Shaping an antibody Fv against a DUF1918 protein

The starting design is an antibody Fv set against the strands and neighboring loops of a DUF1918 domain-containing protein from an unclassified Amycolatopsis. All structures and outcomes here come from computed predictions, not from measurement.

Target: MHAQPGDWLVVKGVRLDLPEQRGRIVATGKPDGSPPFTVRWLADDRVTTVFPGSDAVVLTETEIAEQDRKERSRFERLRALRRAKRGAHDART

Starting design: VH: QVQLVQSGAEVKKPGSSVKVSCKASGGSFRNGYIGWVRQAPGQGLEWVGSVVPLFDIINYARKFQGRVTITADKSSNIAYMELTSLRFEDTAVYYCARASLNPIRGSSGYSLDLKQVWGQGTTVTVSS VL: QSALTQPPSASGSPGQSVTISCTGTYNDVVNMEPISWYQQHAGKVPKLMIFEVSKRPSGVPDRFSGSKSGNTASLTVSGLQAEDEADYYCSSFAVSQLILVFGGGTKLTVL

Here is the predicted structure of the unmutated complex.
């Protein structure tokens, strides 16, 4: 696992009821970008030193934006599909 | 609550070695960052080195590289700092300090808690 | 040399406020890393007063406060009392090689 300052640490978690946790990586423990990391957590703005587990991934700013765009696009497609089904039902009558 | 108790004061001759121990009670060194900090008379605090036993990470300040050895037993609650080739300027109080590695909620990773606990200090005097 | 710079001394009269600064010698030290403050009376072990920039451990009076602006952390002691006369050290934790970094210390005198 390797990071640069400005990347994101995304902790997927092993519990079903916990959302993923995101933090901005502000520094790395080694010049090659390997952990541990100094992380600024999105949820509470707390800055901690993190030794990441196997349930964490590093994503770039671009990768985070792409992931969010894809999720928004899926959501809009599902809403459009529900509207189309409701409209077709109403037109039959 | 973790408490740190260090070994007693030592008087050493130049060129000899000293080994200072630091024992934890009420907690474990395995899930800790153990740092060694010294303070010469009338001087400030100076980091000597550290160990993170869980990940087998050991680091030394450049000034002490080659003269210091820091160890901790993963199964025990004792850490050691050994300083060799002692000089008069090594006269100082040597402290151990521990910060906890806490699991991240719902994760296999750890976060370092910077609420550190300090030992009482060990005075090392180097005189001929 | 320390990566954190503190003034060597500060002073105030009883009841006044005094602010002690701690400035990183590298732009990212203070901005990117949590800052702690220690109080040390002569012959005693350092006592943690502030951690994570502004948090107080249990038992530390709320007249001790910490803050940060840019590359400078500050410890403010309000309602100054005679027992506040001590040396004060800022400290950070550098993730590079897991180093405890200390400022040079500030001797606070209560006049």
């Amino acid at each position: 696992m390797h990071a640069q300052p400005g990347d994101w640490l995304v902790v997927k978690g092993v519990r079903l009821d916990l959302p993923e946790q995101r933090g901005r990586i502000v520094a790395t423990g080694k010049p090659d970008g390997s952990p541990p990391f100094t992380v600024r957590w999105l949820a509470d703005d707390r800055v901690t030193t993190v030794f990441p587990g196997s349930d964490a991934v590093v994503l770039t700013e671009t990768e985070i934006a792409e992931q969010d765009r894809k999720e928004r696009s899926r959501f809009e497609r599902l809403r459009a599909l529900r509207r189309a089904k409701r409209g077709a039902h109403d037109a039959r009558t | 609550q973790v408490q740190l108790v260090q070994s007693g004061a030592e008087v050493k001759k130049p060129g000899s070695s000293v080994k200072v121990s630091c024992k934890a009670s009420g907690g474990s060194f395995r899930n800790g960052y153990i740092g060694w900090v010294r303070q010469a008379p009338g001087q400030g605090l100076e980091w000597v080195g550290s160990v993170v036993p869980l990940f087998d990470i050991i680091n030394y300040a450049r000034k002490f590289q080659g003269r210091v050895t820091i160890t901790a037993d993963k199964s025990s609650n004792i850490a050691y700092m050994e300083l060799t080739s002692l000089r008069f300027e090594d006269t100082a109080v040597y402290y151990c300090a521990r910060a906890s590695l806490n699991p991240i909620r719902g994760s296999s990773g750890y976060s370092l808690d910077l609420k550190q606990v300090w030992g009482q200090g060990t005075t090392v005097t180097v005189s001929s | 040399q320390s990566a954190l710079t503190q003034p060597p001394s500060a002073s105030g009269s009883p009841g006044q406020s005094v602010t002690i600064s701690c400035t990183g010698t590298y732009n990212d030290v203070v901005n990117m890393e949590p800052i702690s403050w220690y109080q040390q009376h002569a012959g005693k072990v350092p006592k943690l007063m502030i951690f994570e920039v502004s948090k107080r451990p249990s038992g530390v009076p709320d007249r001790f406060s910490g803050s940060k602006s840019g590359n400078t952390a500050s410890l403010t002691v309000s309602g100054l009392q005679a027992e506040d006369e001590a040396d004060y050290y800022c400290s950070s934790f550098a993730v590079s090689q897991l180093i405890l970094v200390f400022g040079g210390g500030t001797k606070l005198t209560v006049l």

Numbering is sequential along each chain, not by an antibody scheme. In CDR-H3, heavy-chain Y110 and L112 pair backbone to backbone with target F51 and T49. Heavy-chain G106 does likewise with target V14, while heavy-chain S107 and S108 hydrogen-bond to target D55. Heavy-chain F55 and L101 and light-chain L98 gather around target F51. Light-chain F93 rests on target T49, light-chain V95 lies against target P36 and its neighbors, and light-chain E52 forms a salt bridge with target R46. Each design is compared with the baseline, the best design so far.

1. The mutation is F to V at heavy-chain position 55, where the CDR-H2 ring lies against target F51. Predicted binding is greatly reduced, and the model cannot place the variant reliably. Valine, short and branched near the backbone, may fail to reach the target ring.

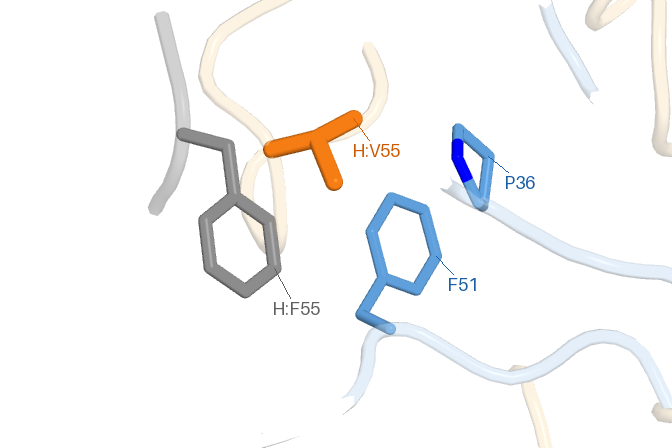
Heavy-chain F to V at position 55, overlaid on the baseline pose, with the old side chain gray, the new one orange, and target P36 and F51 blue. Throughout, dashed lines are the polar contacts of just the one model drawn; the text goes by what most predictions agree on, which may be fewer bonds.

2. This design changes L to R at heavy-chain position 101, a CDR-H3 residue that also touches target F51. It comes out far behind in the prediction, with no dependable pose. A charged group is probably hard to accommodate in this nonpolar cluster.

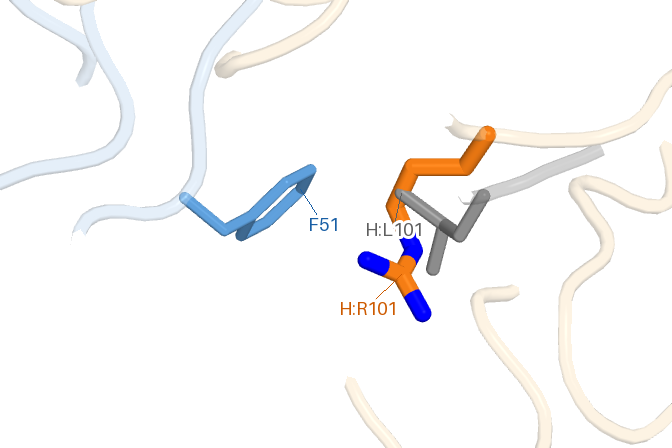
Heavy-chain L to R at position 101, overlaid on the baseline pose beside target F51.

3. In CDR-L3, F to T at light-chain position 93 replaces the ring resting on target T49. The calculation strongly disfavors it and leaves the binding geometry uncertain. Small, polar threonine likely cannot fill the space the ring occupies.

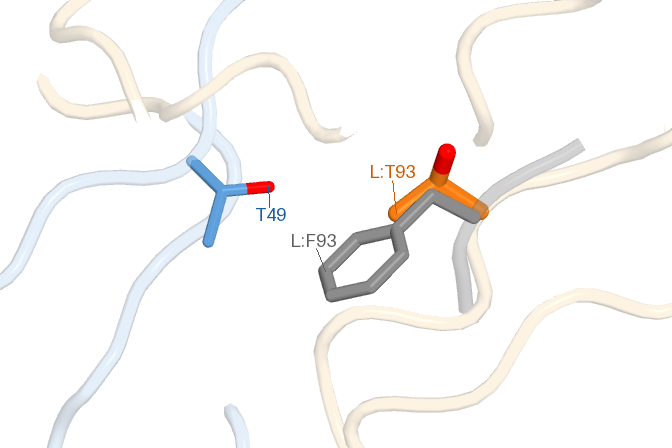
Light-chain F to T at position 93, overlaid on the baseline pose beside target T49.

4. The mutation is S to G at heavy-chain position 100, where serine makes no consistent target contact. The design is far inferior by the score and has no reliable placement. Contacts do not explain this, though glycine may make CDR-H3 too flexible.

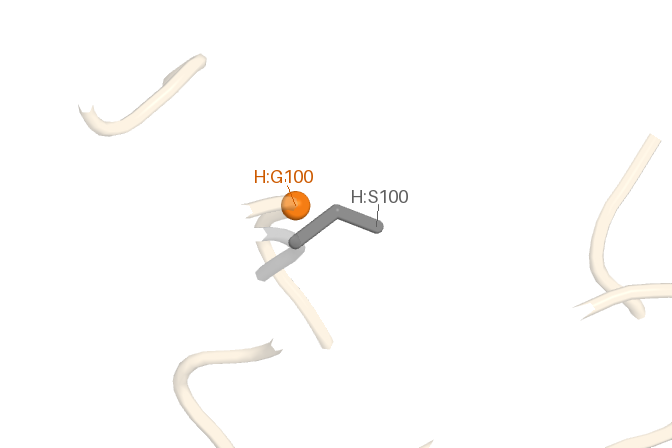
Heavy-chain S to G at position 100, with no target residue near enough to draw.

5. Two light-chain mutations come together, F to T at position 93 and S to T at position 96. The phenylalanine covers target T49, and the serine grazes target T28 and G29. Predicted binding is sharply reduced, and the pose is uncertain. Losing the ring may suffice, as design 3 suggests, and the second mutation offers no rescue.

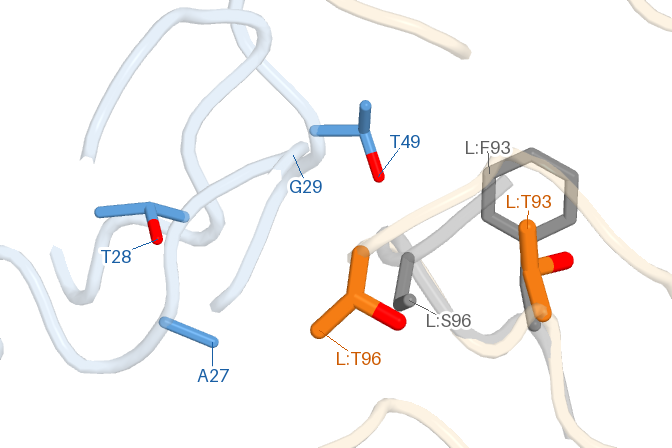
Light-chain F to T at position 93 and S to T at position 96, with target A27, T28, G29 and T49.

6. The heavy-chain mutations are L to F at position 101 and S to N at position 108. The leucine touches target F51, while the serine hydrogen-bonds to target D55 and the backbone of target S54. The pair falls far behind in the prediction, without a trustworthy pose. Either larger side chain could crowd its site, and their effects cannot be separated.

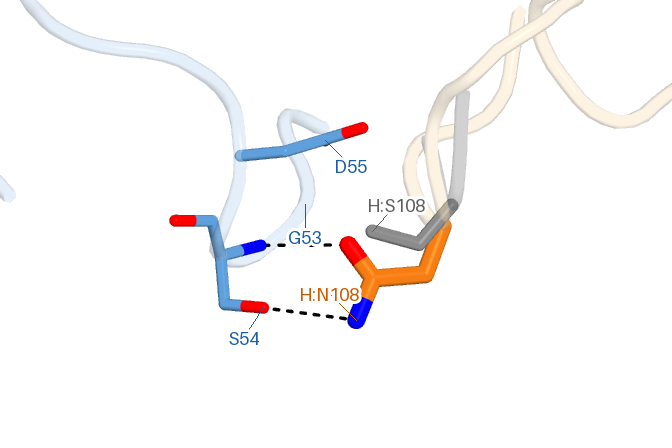
Heavy-chain S to N at position 108, with target G53, S54 and D55.

7. This design combines L to K at heavy-chain position 101 with G to P at heavy-chain position 106. The leucine meets target F51, and the glycine bonds to the backbone of target V14. The calculation heavily disfavors the pair and finds no convincing placement. Lysine brings charge to a nonpolar site, while proline restricts the backbone and lacks an amide hydrogen, so either may be responsible.

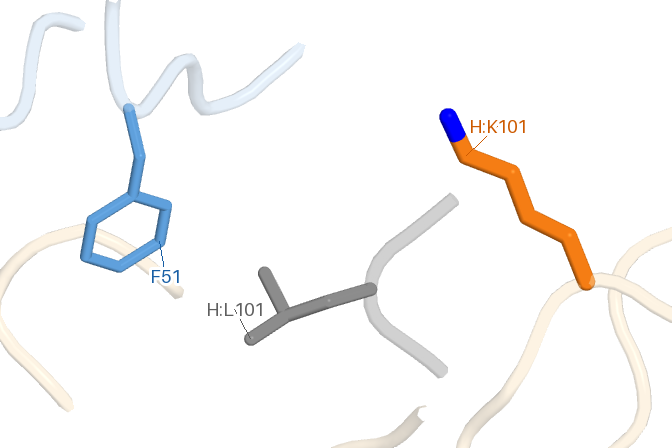
Heavy-chain L to K at position 101, overlaid on the baseline pose beside target F51.

8. The light-chain mutations are V to I at position 95 and I to R at position 99. The valine touches target A27, T28, G29, P36 and F37, whereas position 99 has no lasting contact. Predicted binding is improved, and both mutations enter the baseline. Light-chain I95 gives up target A27 but reaches target T49, and light-chain R99 makes no steady contact either. A close approach of like charges, light-chain K68 and target R40, also disappears in this model. Fuller packing by isoleucine is a plausible cause, but neither mutation is tested alone.

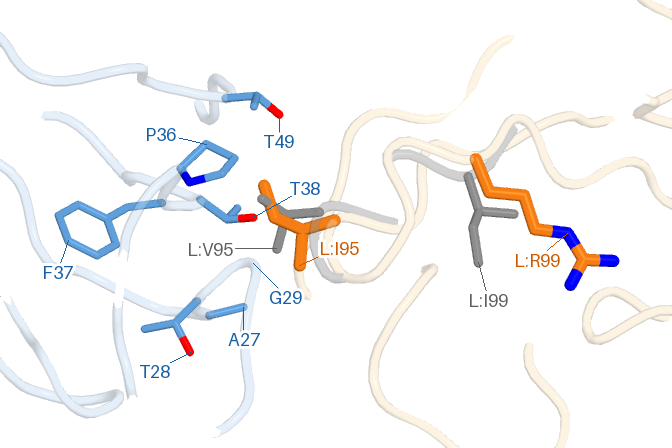
Light-chain V to I at position 95 and I to R at position 99, with target A27 to G29, P36 to T38, and T49.

9. In CDR-L1, P to L at light-chain position 34 alters a residue lying against target V47. Predicted binding is about unchanged, so proline stays. Leucine touches the same valine, apparently an even exchange of nonpolar surface.

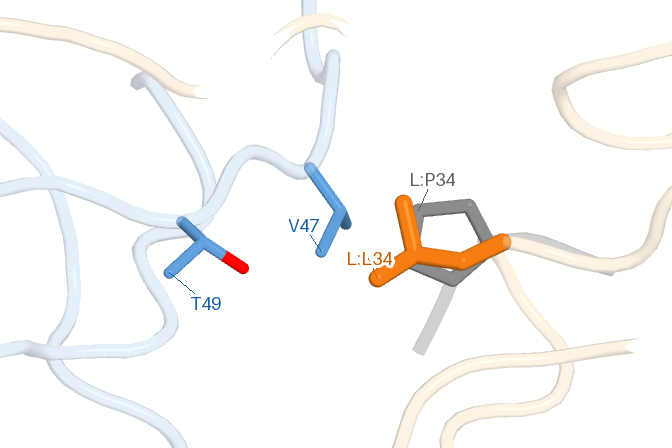
Light-chain P to L at position 34, with target V47 and T49.

10. The mutation is Y to L at heavy-chain position 110, whose backbone pairs with that of target F51. The design comes out roughly level in the prediction and is not kept. The hydrogen bond survives, although light-chain L98 loses touch with target F51. This position seems to contribute mainly through its backbone.

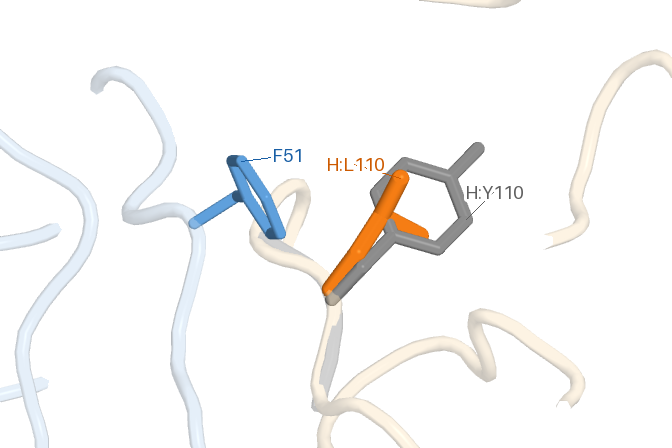
Heavy-chain Y to L at position 110, with target F51.

11. This design changes F to L at heavy-chain position 55, where the ring contacts target F51. It is favored by the calculation and becomes the baseline. Leucine keeps that contact, and elsewhere heavy-chain D113 gains a salt bridge with target R46. Leucine may offer the reach that valine lacks while fitting more easily than phenylalanine.

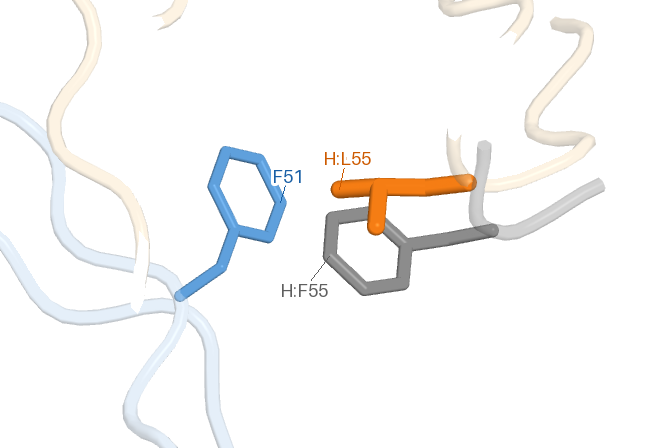
Heavy-chain F to L at position 55, with target F51.

12. The mutation P to L at light-chain position 34 returns, now in a baseline where the proline has no consistent target contact. The result is about equal by the score, and proline again stays. Leucine reaches target T38 and V47, while light-chain E33 shifts from target V47 to V26. Light-chain E52 gains packing against target R46 and a hydrogen bond to the backbone of target V47. Added contacts need not improve a prediction.

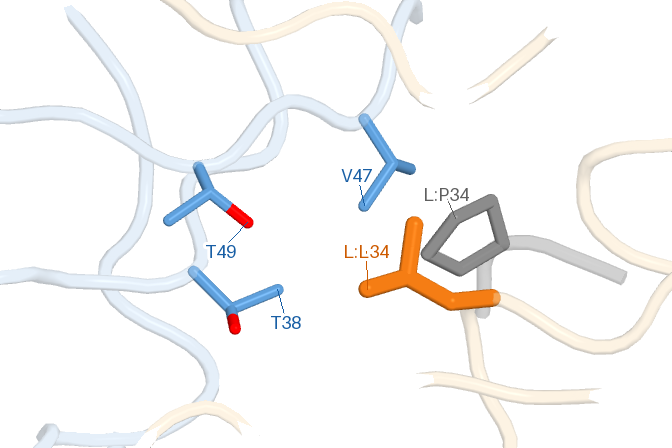
Light-chain P to L at position 34, with target T38, V47 and T49.

13. In CDR-H3, S to Y at heavy-chain position 111 replaces a serine that hydrogen-bonds to target T48. The design comes out ahead in the prediction and is carried forward. Tyrosine lies against that threonine, and its broad ring may be worth more than the lost bond. The light chain also adjusts: its M32 meets target V26, and its E33 trades a salt bridge with target R40 and contact with target V47 for packing and a hydrogen bond at target T38.

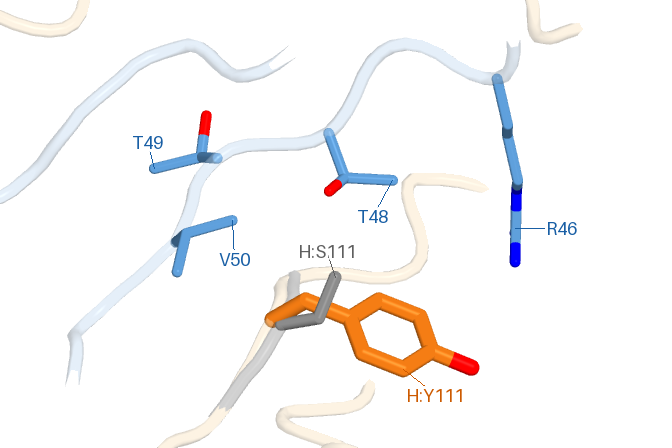
Heavy-chain S to Y at position 111, with target R46, T48, T49 and V50.

14. The mutation is S to L at heavy-chain position 107, a hydrogen-bond partner of target D55. Predicted binding is reduced, and serine is retained. Leucine touches target V11 and D55 but loses the hydrogen bond. Also gone are the backbone bond from heavy-chain G106 to target V14 and the contact of heavy-chain I104 with target W41. Nonpolar bulk probably suits the aspartate poorly and displaces the loop.

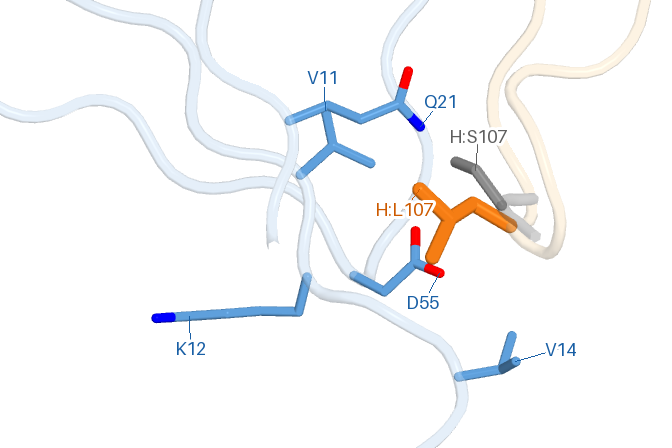
Heavy-chain S to L at position 107, with target V11, K12, V14, Q21 and D55.

15. This design changes I to T at light-chain position 95, which now touches target T28, G29, P36, F37, T38 and T49. The calculation has no clear preference, so isoleucine remains. Threonine still meets target G29, P36 and F37, and it hydrogen-bonds to target T38 and T49. These bonds may offset the lost packing.

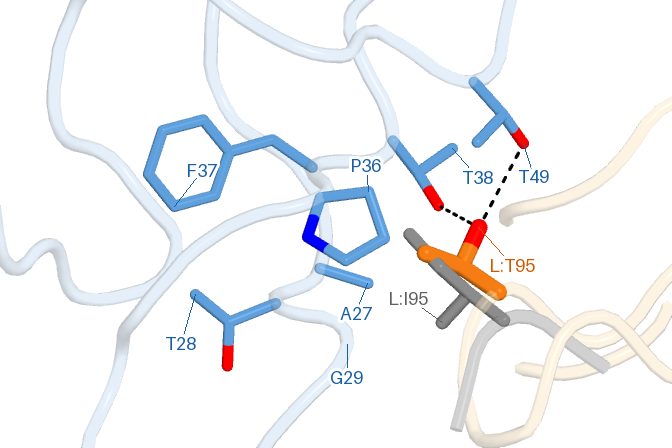
Light-chain I to T at position 95, with target A27 to G29, P36 to T38, and T49.

16. The mutation is Y to F at heavy-chain position 111, removing the hydroxyl from the ring on target T48. Predicted binding is essentially unchanged, and tyrosine stays. Phenylalanine holds the same contact, though light-chain M32 leaves target V26. The ring therefore appears to matter more than the hydroxyl.

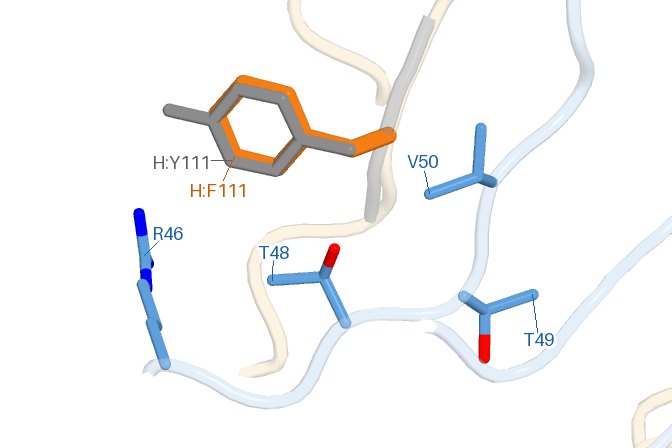
Heavy-chain Y to F at position 111, with target R46, T48, T49 and V50.

The best overall is design 13, which has a confidently modelled interface and is far superior to the start by the score. Its heavy-chain mutations are F to L at position 55 and S to Y at position 111. Its light-chain mutations are V to I at position 95 and I to R at position 99.

Final design: VH: QVQLVQSGAEVKKPGSSVKVSCKASGGSFRNGYIGWVRQAPGQGLEWVGSVVPLLDIINYARKFQGRVTITADKSSNIAYMELTSLRFEDTAVYYCARASLNPIRGSSGYYLDLKQVWGQGTTVTVSS VL: QSALTQPPSASGSPGQSVTISCTGTYNDVVNMEPISWYQQHAGKVPKLMIFEVSKRPSGVPDRFSGSKSGNTASLTVSGLQAEDEADYYCSSFAISQLRLVFGGGTKLTVL

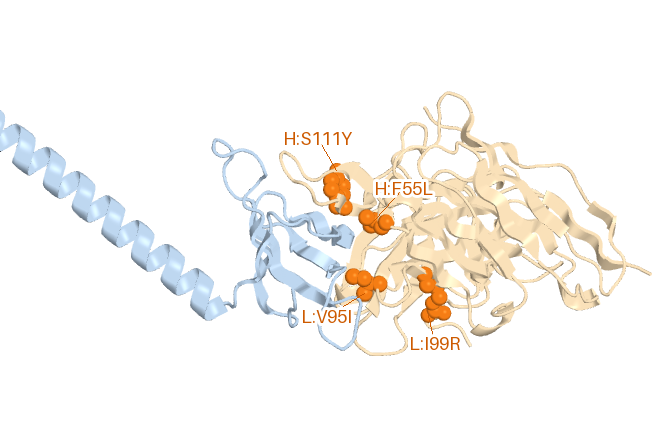
The final complex, with the target pale blue, the binder pale orange, and side chains that differ from the start as orange spheres.

Against this target, the predictions favor a CDR-H3 backbone paired with target T49 and F51, surrounded by well-fitted nonpolar side chains. Around target F51, they prefer leucine at heavy-chain positions 55 and 101. They favor aromatic rings at heavy-chain position 111, over target T48, and at light-chain position 93, over target T49. Light-chain position 95 accepts either isoleucine for packing or threonine for hydrogen bonding, and leucine is tolerated without gain at light-chain position 34 and heavy-chain position 110.

Near target V14 and D55, the predictions support keeping small residues at heavy-chain positions 106 to 108, a glycine and two hydrogen-bonding serines, although only position 107 is tested alone. They disfavor threonine at light-chain position 93 and, on the heavy chain, valine at 55, glycine at 100, positive charge at 101 and nonpolar bulk at 107.